Interviewer: The starting design is a nanobody, and its target is the prophage CP4-57 regulatory protein, AlpA, from Vibrionaceae. Residues are numbered sequentially along each chain.
Target sequence: MFLSSPQSSLLRSAQAASVLGVSKATLYKHIQMGILPASIKMGPGSVAWLESELDAVISARIAGYSESDIKELVSQITAQRKLSFKEAK
Starting binder sequence: DVQLVESGGGLVQPGGSLRLSCAASESIFRLGIMAWYRQGPGEQRELVAVITISGKAIYADSVKGRFTISRDNAKNMVYLLMSNLRPEDTAVYYCNRLGEKPWGQGTQVTVSS

Predicted structure:
Amino acid sequence: MFLSSPQSSLLRSAQAASVLGVSKATLYKHIQMGILPASIKMGPGSVAWLESELDAVISARIAGYSESDIKELVSQITAQRKLSFKEAK
Amino acid sequence: DVQLVESGGGLVQPGGSLRLSCAASESIFRLGIMAWYRQGPGEQRELVAVITISGKAIYADSVKGRFTISRDNAKNMVYLLMSNLRPEDTAVYYCNRLGEKPWGQGTQVTVSS
Repeated sequence: MFLSSPQSSLLRSAQAASVLGVSKATLYKHIQMGILPASIKMGPGSVAWLESELDAVISARIAGYSESDIKELVSQITAQRKLSFKEAK
Repeated sequence: DVQLVESGGGLVQPGGSLRLSCAASESIFRLGIMAWYRQGPGEQRELVAVITISGKAIYADSVKGRFTISRDNAKNMVYLLMSNLRPEDTAVYYCNRLGEKPWGQGTQVTVSS
């Protein structure tokens, strides 16, 4: 499917795992290890992943970043979510 | 929305240097994790350098030791100092927050042999 919009998609767990080429169990394991960003709460009992955040981690791996650098980037991606919210207000 | 504008590109000889700049449109906007990407002729866009919120710089293997990313949060500026440039560094360079898609026009760097 080709998107006409350049904006990131919100993905459910199965879609997030598919983008990463892993099982859902592996997705959650990598989140616990700190090498993938945690989900975003969308409301009561609803979570999603930003495709652009997952793509950023993939791009860093392709560029040759170490696991420790990936963990740092993932931590900073979470912090960045708060900055965007505050500035948009 | 934040608008990020890239500048500082140009034509340079191999071995030369250029400094790229990235300006945010609003002074109160925090840049977050900032990244430079580049896209050469017929190539996929690639991640070149990242500077974290805390100021840690991380580079792609292809540019390590030649490029320096820096930030000035007071001025909402991000810089990419490129040294010892080679023809393969020829590309349109884009600045954006890591995890967001590029949406600027970019700035052209051409290294002619």
How does this starting design sit on the target?

Designer: Its three loops and part of its framework lie against the target's helices. Binder I33 packs on target Q76, I77 and Q80, while L98 packs on A56 and L73. Binder V50 and I58 both meet target Y65, L47 covers S59 and A60, and K56 forms a salt bridge with D69. R97 hydrogen-bonds to target S84 at the edge. All of this, like every binding effect we discuss, comes from structure-based prediction; none of it has been measured.

Interviewer: Take I58L first. I58 packs on target Y65 and D69, and its backbone hydrogen-bonds to Y65. Would this substitution make the binder better?

Designer: Probably, yes; the prediction favors it, and L58 enters the working design. The new side chain keeps Y65 and D69 and adds target E72 and L73. The pose shifts, and the backbone bond from position 58 goes. Leucine's differently branched side chain may simply suit this largely nonpolar patch better.

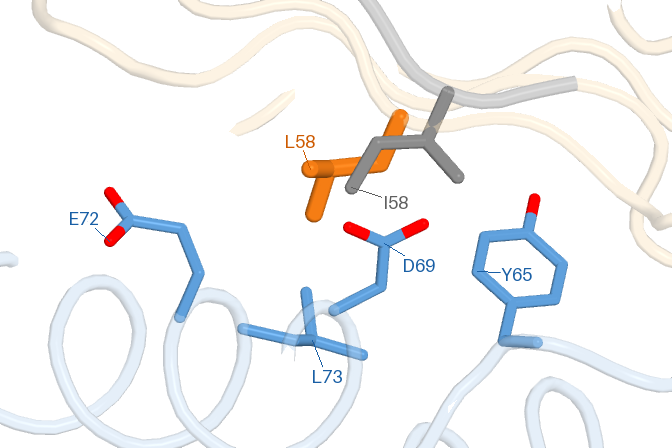
I58L on the binder, old side chain gray and new one orange, with target Y65, D69, E72 and L73 in blue. These views use one predicted model apiece and draw its polar contacts as dashes; some don't hold up in repeat predictions, and the text doesn't count them.

Interviewer: Next is Y59V, where the binder's tyrosine only grazes target Y65. Is this variant better, worse or the same as the working design for binding?

Designer: Worse, by prediction, so Y59 stays. V59 still only grazes Y65, but the pose shifts: L47 loses its backbone hydrogen bond to target Y65, L58 no longer packs on D69, and A60 leaves A63. The loss seems to lie in those neighbors rather than in the residue's own contact.

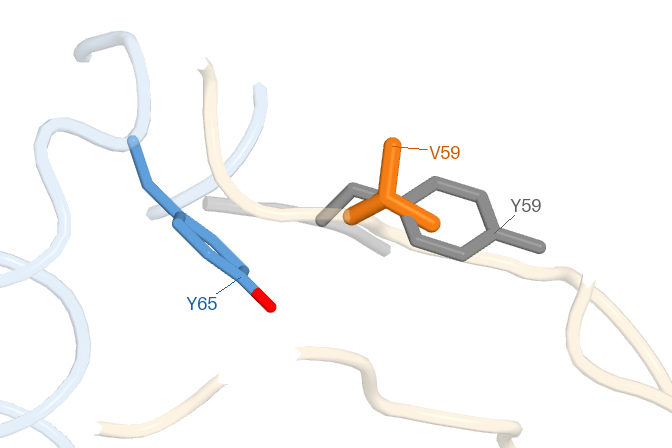
Y59V on the binder, beside target Y65.

Interviewer: Now three substitutions together: T52S, Y59Q and G99A. T52 packs on target Q76, Y59 grazes Y65, and G99 lies lightly against S52. True or false: this set would boost affinity for the target?

Designer: False; predicted affinity drops sharply, and the working design is unchanged. The model finds no placement it can trust, so there are no new contacts to read. Nor can the damage be assigned to any one of the three.

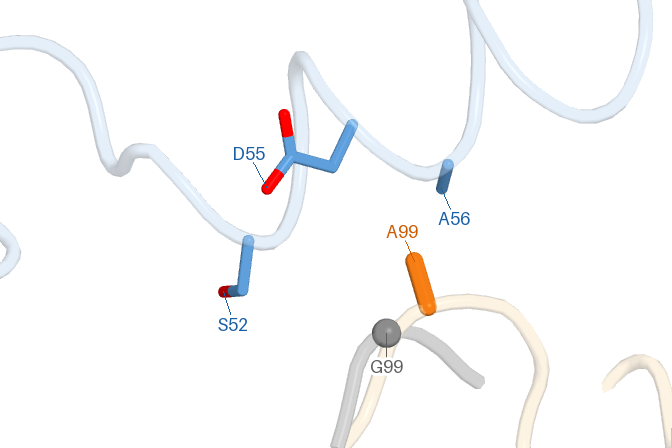
G99A on the binder, near target S52, D55 and A56.

Interviewer: Another trio: R97W, L98M and E100R. L98 packs on target A56, L73 and I77, while R97 brushes S5 and E100 brushes S5 and P6. Is it correct to say this design outperforms the working one?

Designer: Incorrect; it is predicted to underperform by a wide margin, and all three original residues remain. No reliable pose emerges. L98 has the most contact to lose, but the set doesn't show which substitution does the harm.

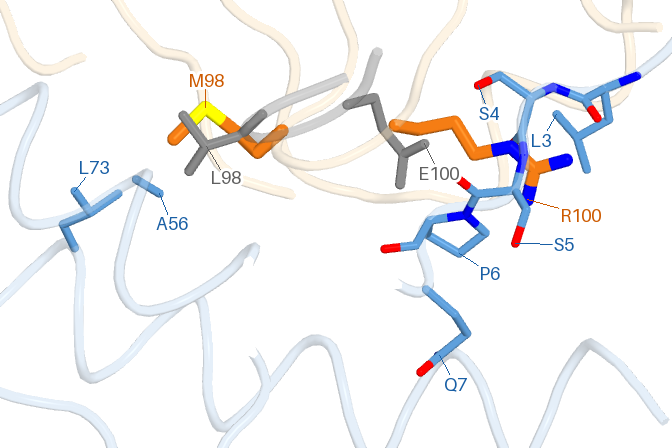
L98M and E100R laid onto the earlier pose, with target L3, S4, S5, P6, Q7, A56 and L73.

Interviewer: I53V alone, then. I53 packs on target Q80 and L83 in the working design. Is this a neutral change as far as binding goes?

Designer: No, it's predicted to be strongly detrimental, and I53 stays. The variant's position on the target can't be modelled with confidence. Valine is also nonpolar but smaller, so it may fill the space beside Q80 and L83 less well.

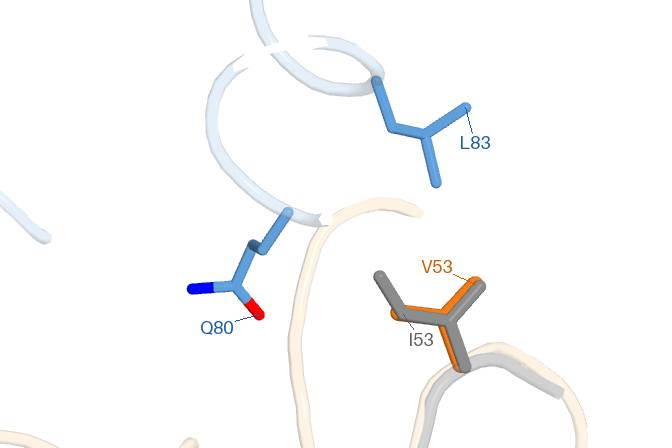
I53V laid onto the earlier pose, with target Q80 and L83.

Interviewer: R97E, E100T and P102N come together next. All three old residues touch the target only lightly: R97 at S5, E100 at S5 and P6, P102 at S4. Does the set strengthen or weaken the complex?

Designer: It weakens it greatly, according to the prediction, so none is carried forward. The modelled interface is too uncertain to interpret. R97E reverses a charge, but two other changes accompany it, and the faint starting contacts don't explain so large a loss.

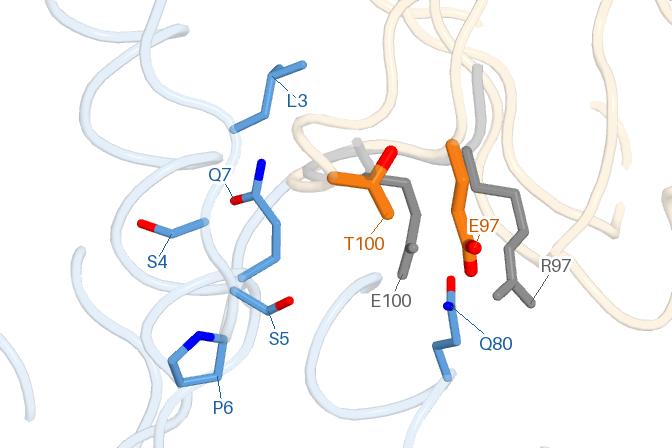
R97E and E100T on the binder, near target L3, S4, S5, P6, Q7 and Q80.

Interviewer: Back to position 58, with L58A. The leucine packs on target Y65, D69, E72 and L73. Would alanine make the binder better?

Designer: Probably not; it looks far worse in the prediction, and L58 stays. The model offers no dependable pose for it. Alanine is much smaller, so it likely leaves much of leucine's nonpolar contact unfilled.

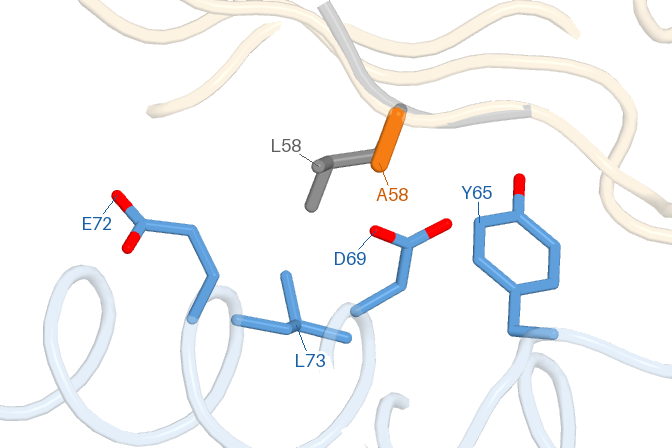
L58A laid onto the earlier pose, with target Y65, D69, E72 and L73.

Interviewer: Consider V50F, L58I and R97V as one design. V50 packs on target Y65, L58 on Y65, D69, E72 and L73, and R97 brushes S5. Is it better, worse or the same as the working design?

Designer: Worse, the prediction says, and the working design stands. The binder adopts a different pose. F50 packs on target A56 and L73, I58 on S59, A60 and Y65, and V97 grazes Q80 and L83. The larger phenylalanine may not fit the old arrangement, though three changes together can't prove that.

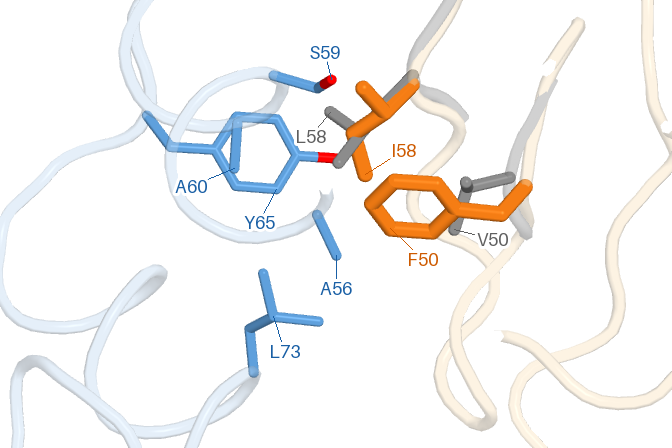
V50F and L58I in the new pose with the old binder laid over it, near target A56, S59, A60, Y65 and L73.

Interviewer: P102T on its own: the proline just touches target S4. True or false: it would boost the binder's affinity?

Designer: False; predicted affinity goes down, and P102 is kept. T102 has no steady contact with the target. The pose shifts, giving R30 a salt bridge with target E87 but costing L47's backbone bond to Y65, V50's packing on Y65 and L58's on D69. The new charge pair apparently doesn't make up for those losses.

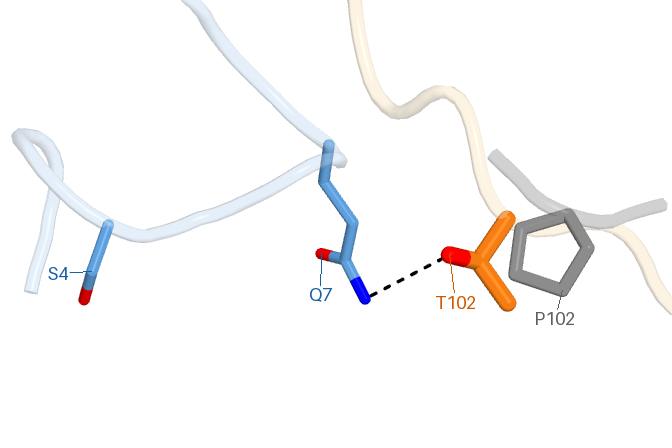
P102T on the binder, near target S4 and Q7.

Interviewer: And L58H, which replaces the leucine packed on target Y65, D69, E72 and L73? Is it correct to say this variant outperforms the working design?

Designer: Incorrect; it is predicted to fall far short, so leucine stays. No trustworthy pose comes with it. Histidine is more polar than leucine, which probably suits the nonpolar part of this contact poorly.

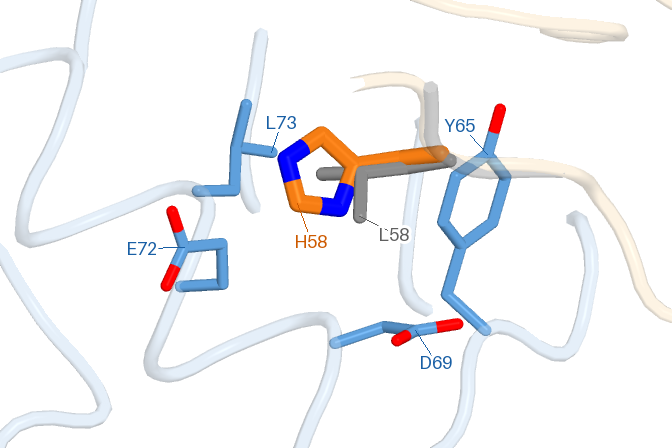
L58H laid onto the earlier pose, with target Y65, D69, E72 and L73.

Interviewer: R97E now stands alone. R97 only brushes target S5. Is it neutral for binding?

Designer: No, the prediction makes it strongly detrimental, and R97 remains. How the variant would sit is unresolved. The substitution swaps a positive charge for a negative one, but a light touch on S5 doesn't explain the size of the loss.

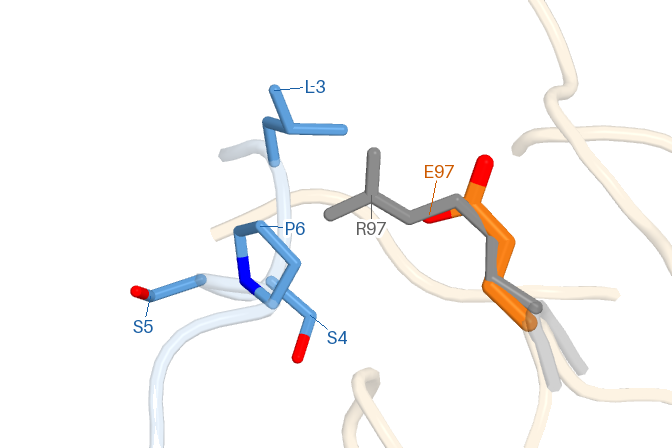
R97E laid onto the earlier pose, with target L3, S4, S5 and P6.

Interviewer: V50A trims a valine that packs on target Y65. Does it strengthen or weaken the complex?

Designer: It weakens it, with a large predicted loss, and V50 stays. Again there is no clear pose to describe. Alanine's smaller side chain likely gives up nonpolar contact with the tyrosine.

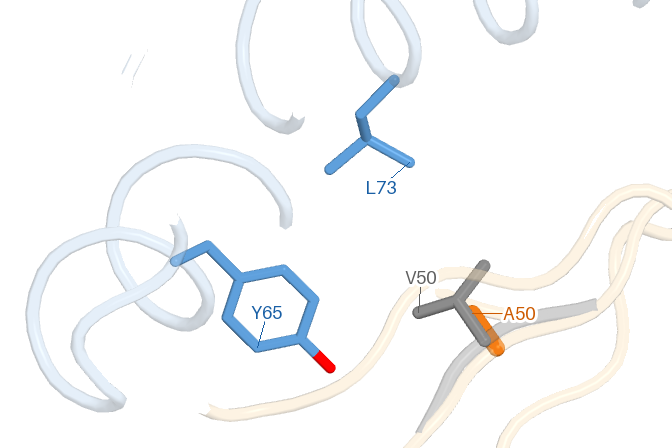
V50A laid onto the earlier pose, with target Y65 and L73.

Interviewer: K56R keeps the positive charge. K56 packs on target E72 in the working design. Would arginine make the binder better?

Designer: Probably not; it looks worse by prediction, so K56 stays. Yet R56 still packs on E72 and adds a salt bridge with target D69. On paper that is a gain, and the contacts don't explain the result.

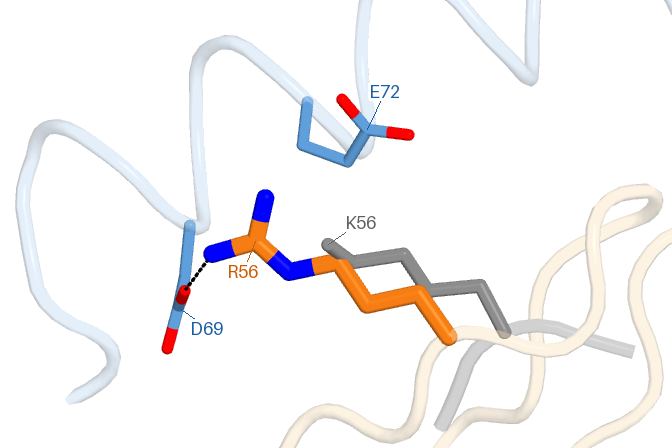
K56R on the binder, with target D69 and E72.

Interviewer: What about K56R combined with I28V and I53K? I28 has no steady target contact, I53 packs on Q80 and L83, and K56 packs on E72. Better, worse or the same?

Designer: Much worse, as predicted, and the working design keeps all three old residues. The model can't settle on a pose. I53K puts a charge where a nonpolar side chain was packing, a plausible problem, but the combination doesn't isolate it.

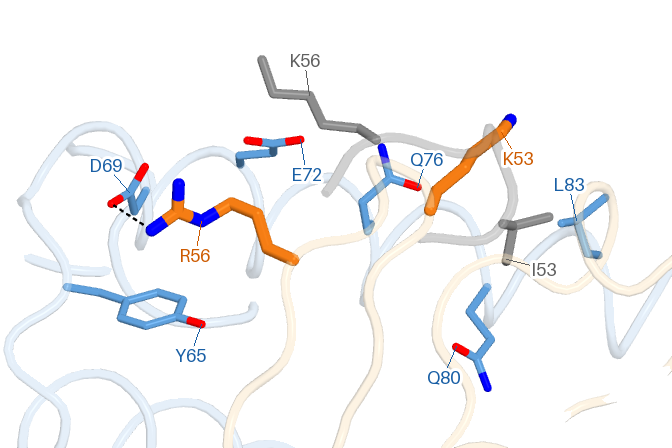
I53K and K56R on the binder, near target Y65, D69, E72, Q76, Q80 and L83.

Interviewer: L58V is a smaller step, from one nonpolar residue to another, at the contact with target Y65, D69, E72 and L73. True or false: it would boost affinity?

Designer: False; predicted affinity falls a long way, and L58 stays. The variant's binding mode remains unclear. Valine is shorter than leucine, so it may not reach the same set of neighbors.

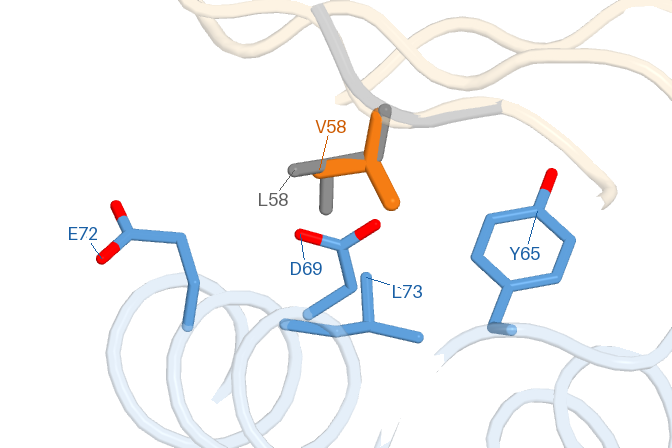
L58V laid onto the earlier pose, with target Y65, D69, E72 and L73.

Interviewer: I28N, I53L and Y59L come as a set. I28 makes no steady contact, I53 packs on target Q80 and L83, and Y59 grazes Y65. Is it correct to say this design outperforms the working one?

Designer: Correct; it is predicted to outperform it, and all three join the working design. L53 packs on target A79, Q80 and L83, with a backbone hydrogen bond to Q76. N28 packs on K89 and bonds to it through its backbone; L59 still only grazes Y65. The pose shifts, so L58 regains its backbone bond to Y65 while L47 loses its own. L53's broader packing may help, but credit belongs to the set.

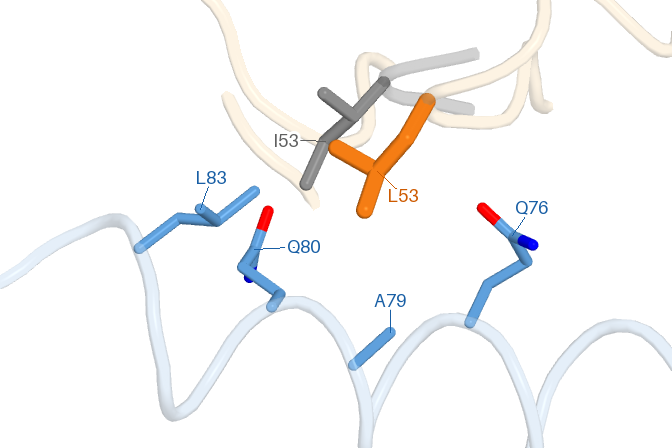
I53L on the binder, with target Q76, A79, Q80 and L83.

Interviewer: Then L53S tests that new leucine, which packs on target A79, Q80 and L83 and has a backbone bond to Q76. Is serine neutral there?

Designer: No, it's predicted to be highly detrimental, and L53 stays. S53 has no steady contact with the target. The shifted pose gains salt bridges from K56 to target E72 and from R97 to E87, yet still loses overall. Serine is small and polar, a likely poor stand-in for leucine's nonpolar packing.

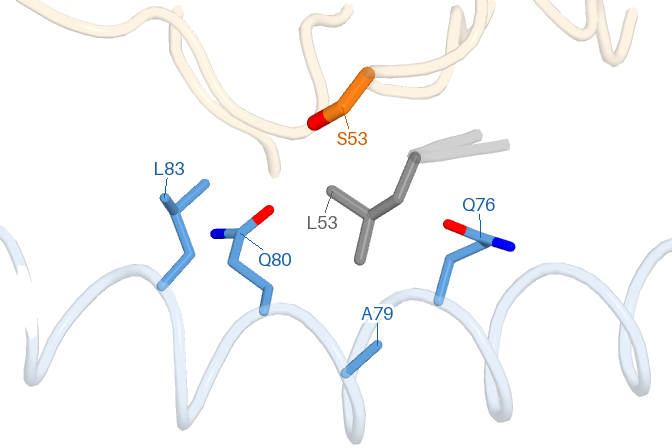
L53S on the binder, with target Q76, A79, Q80 and L83.

Interviewer: L58Y brings a larger, aromatic side chain. L58 packs on target Y65, D69, E72 and L73, with a backbone bond to Y65. Does the substitution strengthen or weaken the complex?

Designer: It weakens it badly in the prediction, so L58 remains. No firm pose is available. Tyrosine's bulky ring may be too large for the space leucine occupies.

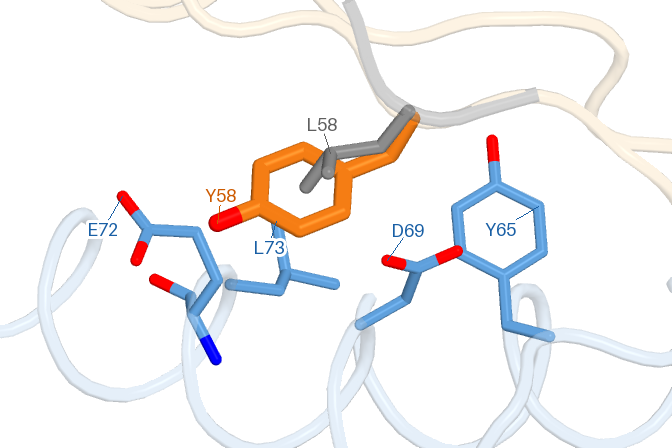
L58Y laid onto the earlier pose, with target Y65, D69, E72 and L73.

Interviewer: S54D adds a negative charge where serine barely meets target Q76. Would that make the binder better?

Designer: Probably, yes; the prediction favors it, and D54 joins the working design. D54 sits near target E72, a like charge that would normally be unwelcome. Elsewhere, L47, V48 and A49 gain backbone hydrogen bonds to Y65, while L58 loses its own. Those bonds may help, but the contacts don't show why aspartate would bring them about.

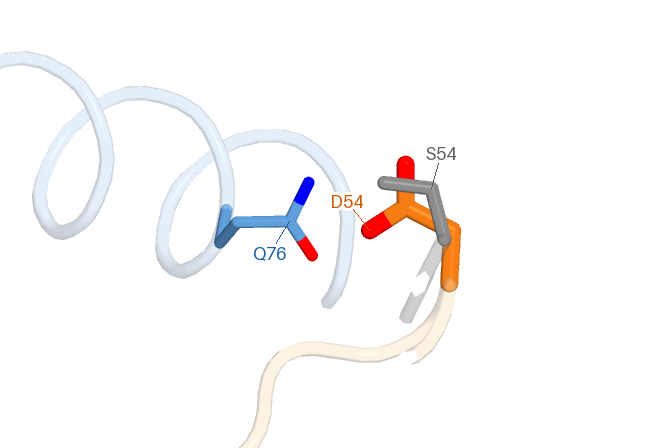
S54D on the binder, near target Q76.

Interviewer: Which design is best overall, and how does it compare with the start?

Designer: The one carrying I28N, I53L, S54D, I58L and Y59L. It is predicted to bind far better than the starting design, with a confidently modelled interface.
Final binder sequence: DVQLVESGGGLVQPGGSLRLSCAASESNFRLGIMAWYRQGPGEQRELVAVITLDGKALLADSVKGRFTISRDNAKNMVYLLMSNLRPEDTAVYYCNRLGEKPWGQGTQVTVSS

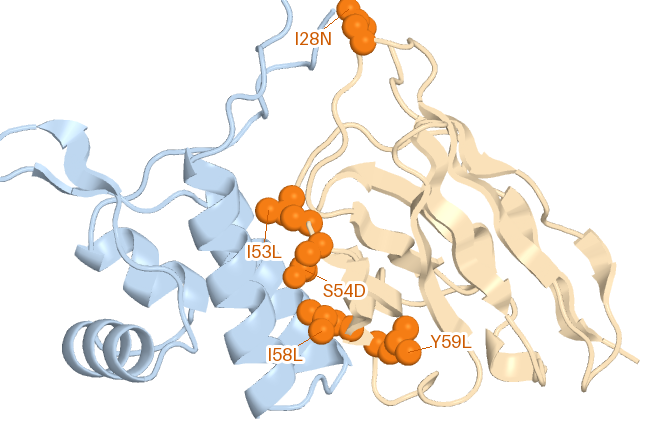
The whole final complex, target pale blue and binder pale orange, with side chains that differ from the start as orange spheres.

Interviewer: So what does this target want from a binder?

Designer: The predictions favor nonpolar side chains of the right size against its helices. Position 58 gives the clearest lesson: leucine suits target Y65, D69, E72 and L73, while isoleucine, valine, alanine, histidine and tyrosine all fare worse, though isoleucine's return came with other changes. At 53, leucine is favored beside A79, Q80 and L83. Valine and serine each lose heavily there, but leucine's edge over isoleucine was never tested alone.

Keep valine at 50, facing target Y65: alanine is too small, and phenylalanine appears only in a losing set. L98, against A56, L73 and I77, is worth keeping too, though its replacement was never isolated.

Charge needs more caution. The predictions favor lysine over arginine at 56, arginine over glutamate at 97, and aspartate at 54 despite nearby E72, so counting salt bridges is a poor guide. Proline is preferred to threonine at 102, even with little direct contact. At 59, valine loses alone while leucine appears in a successful set, so its own value is unsettled, as is that of asparagine at 28. Above all, avoid shrinking or adding polarity to the packed residues at 50, 53 and 58.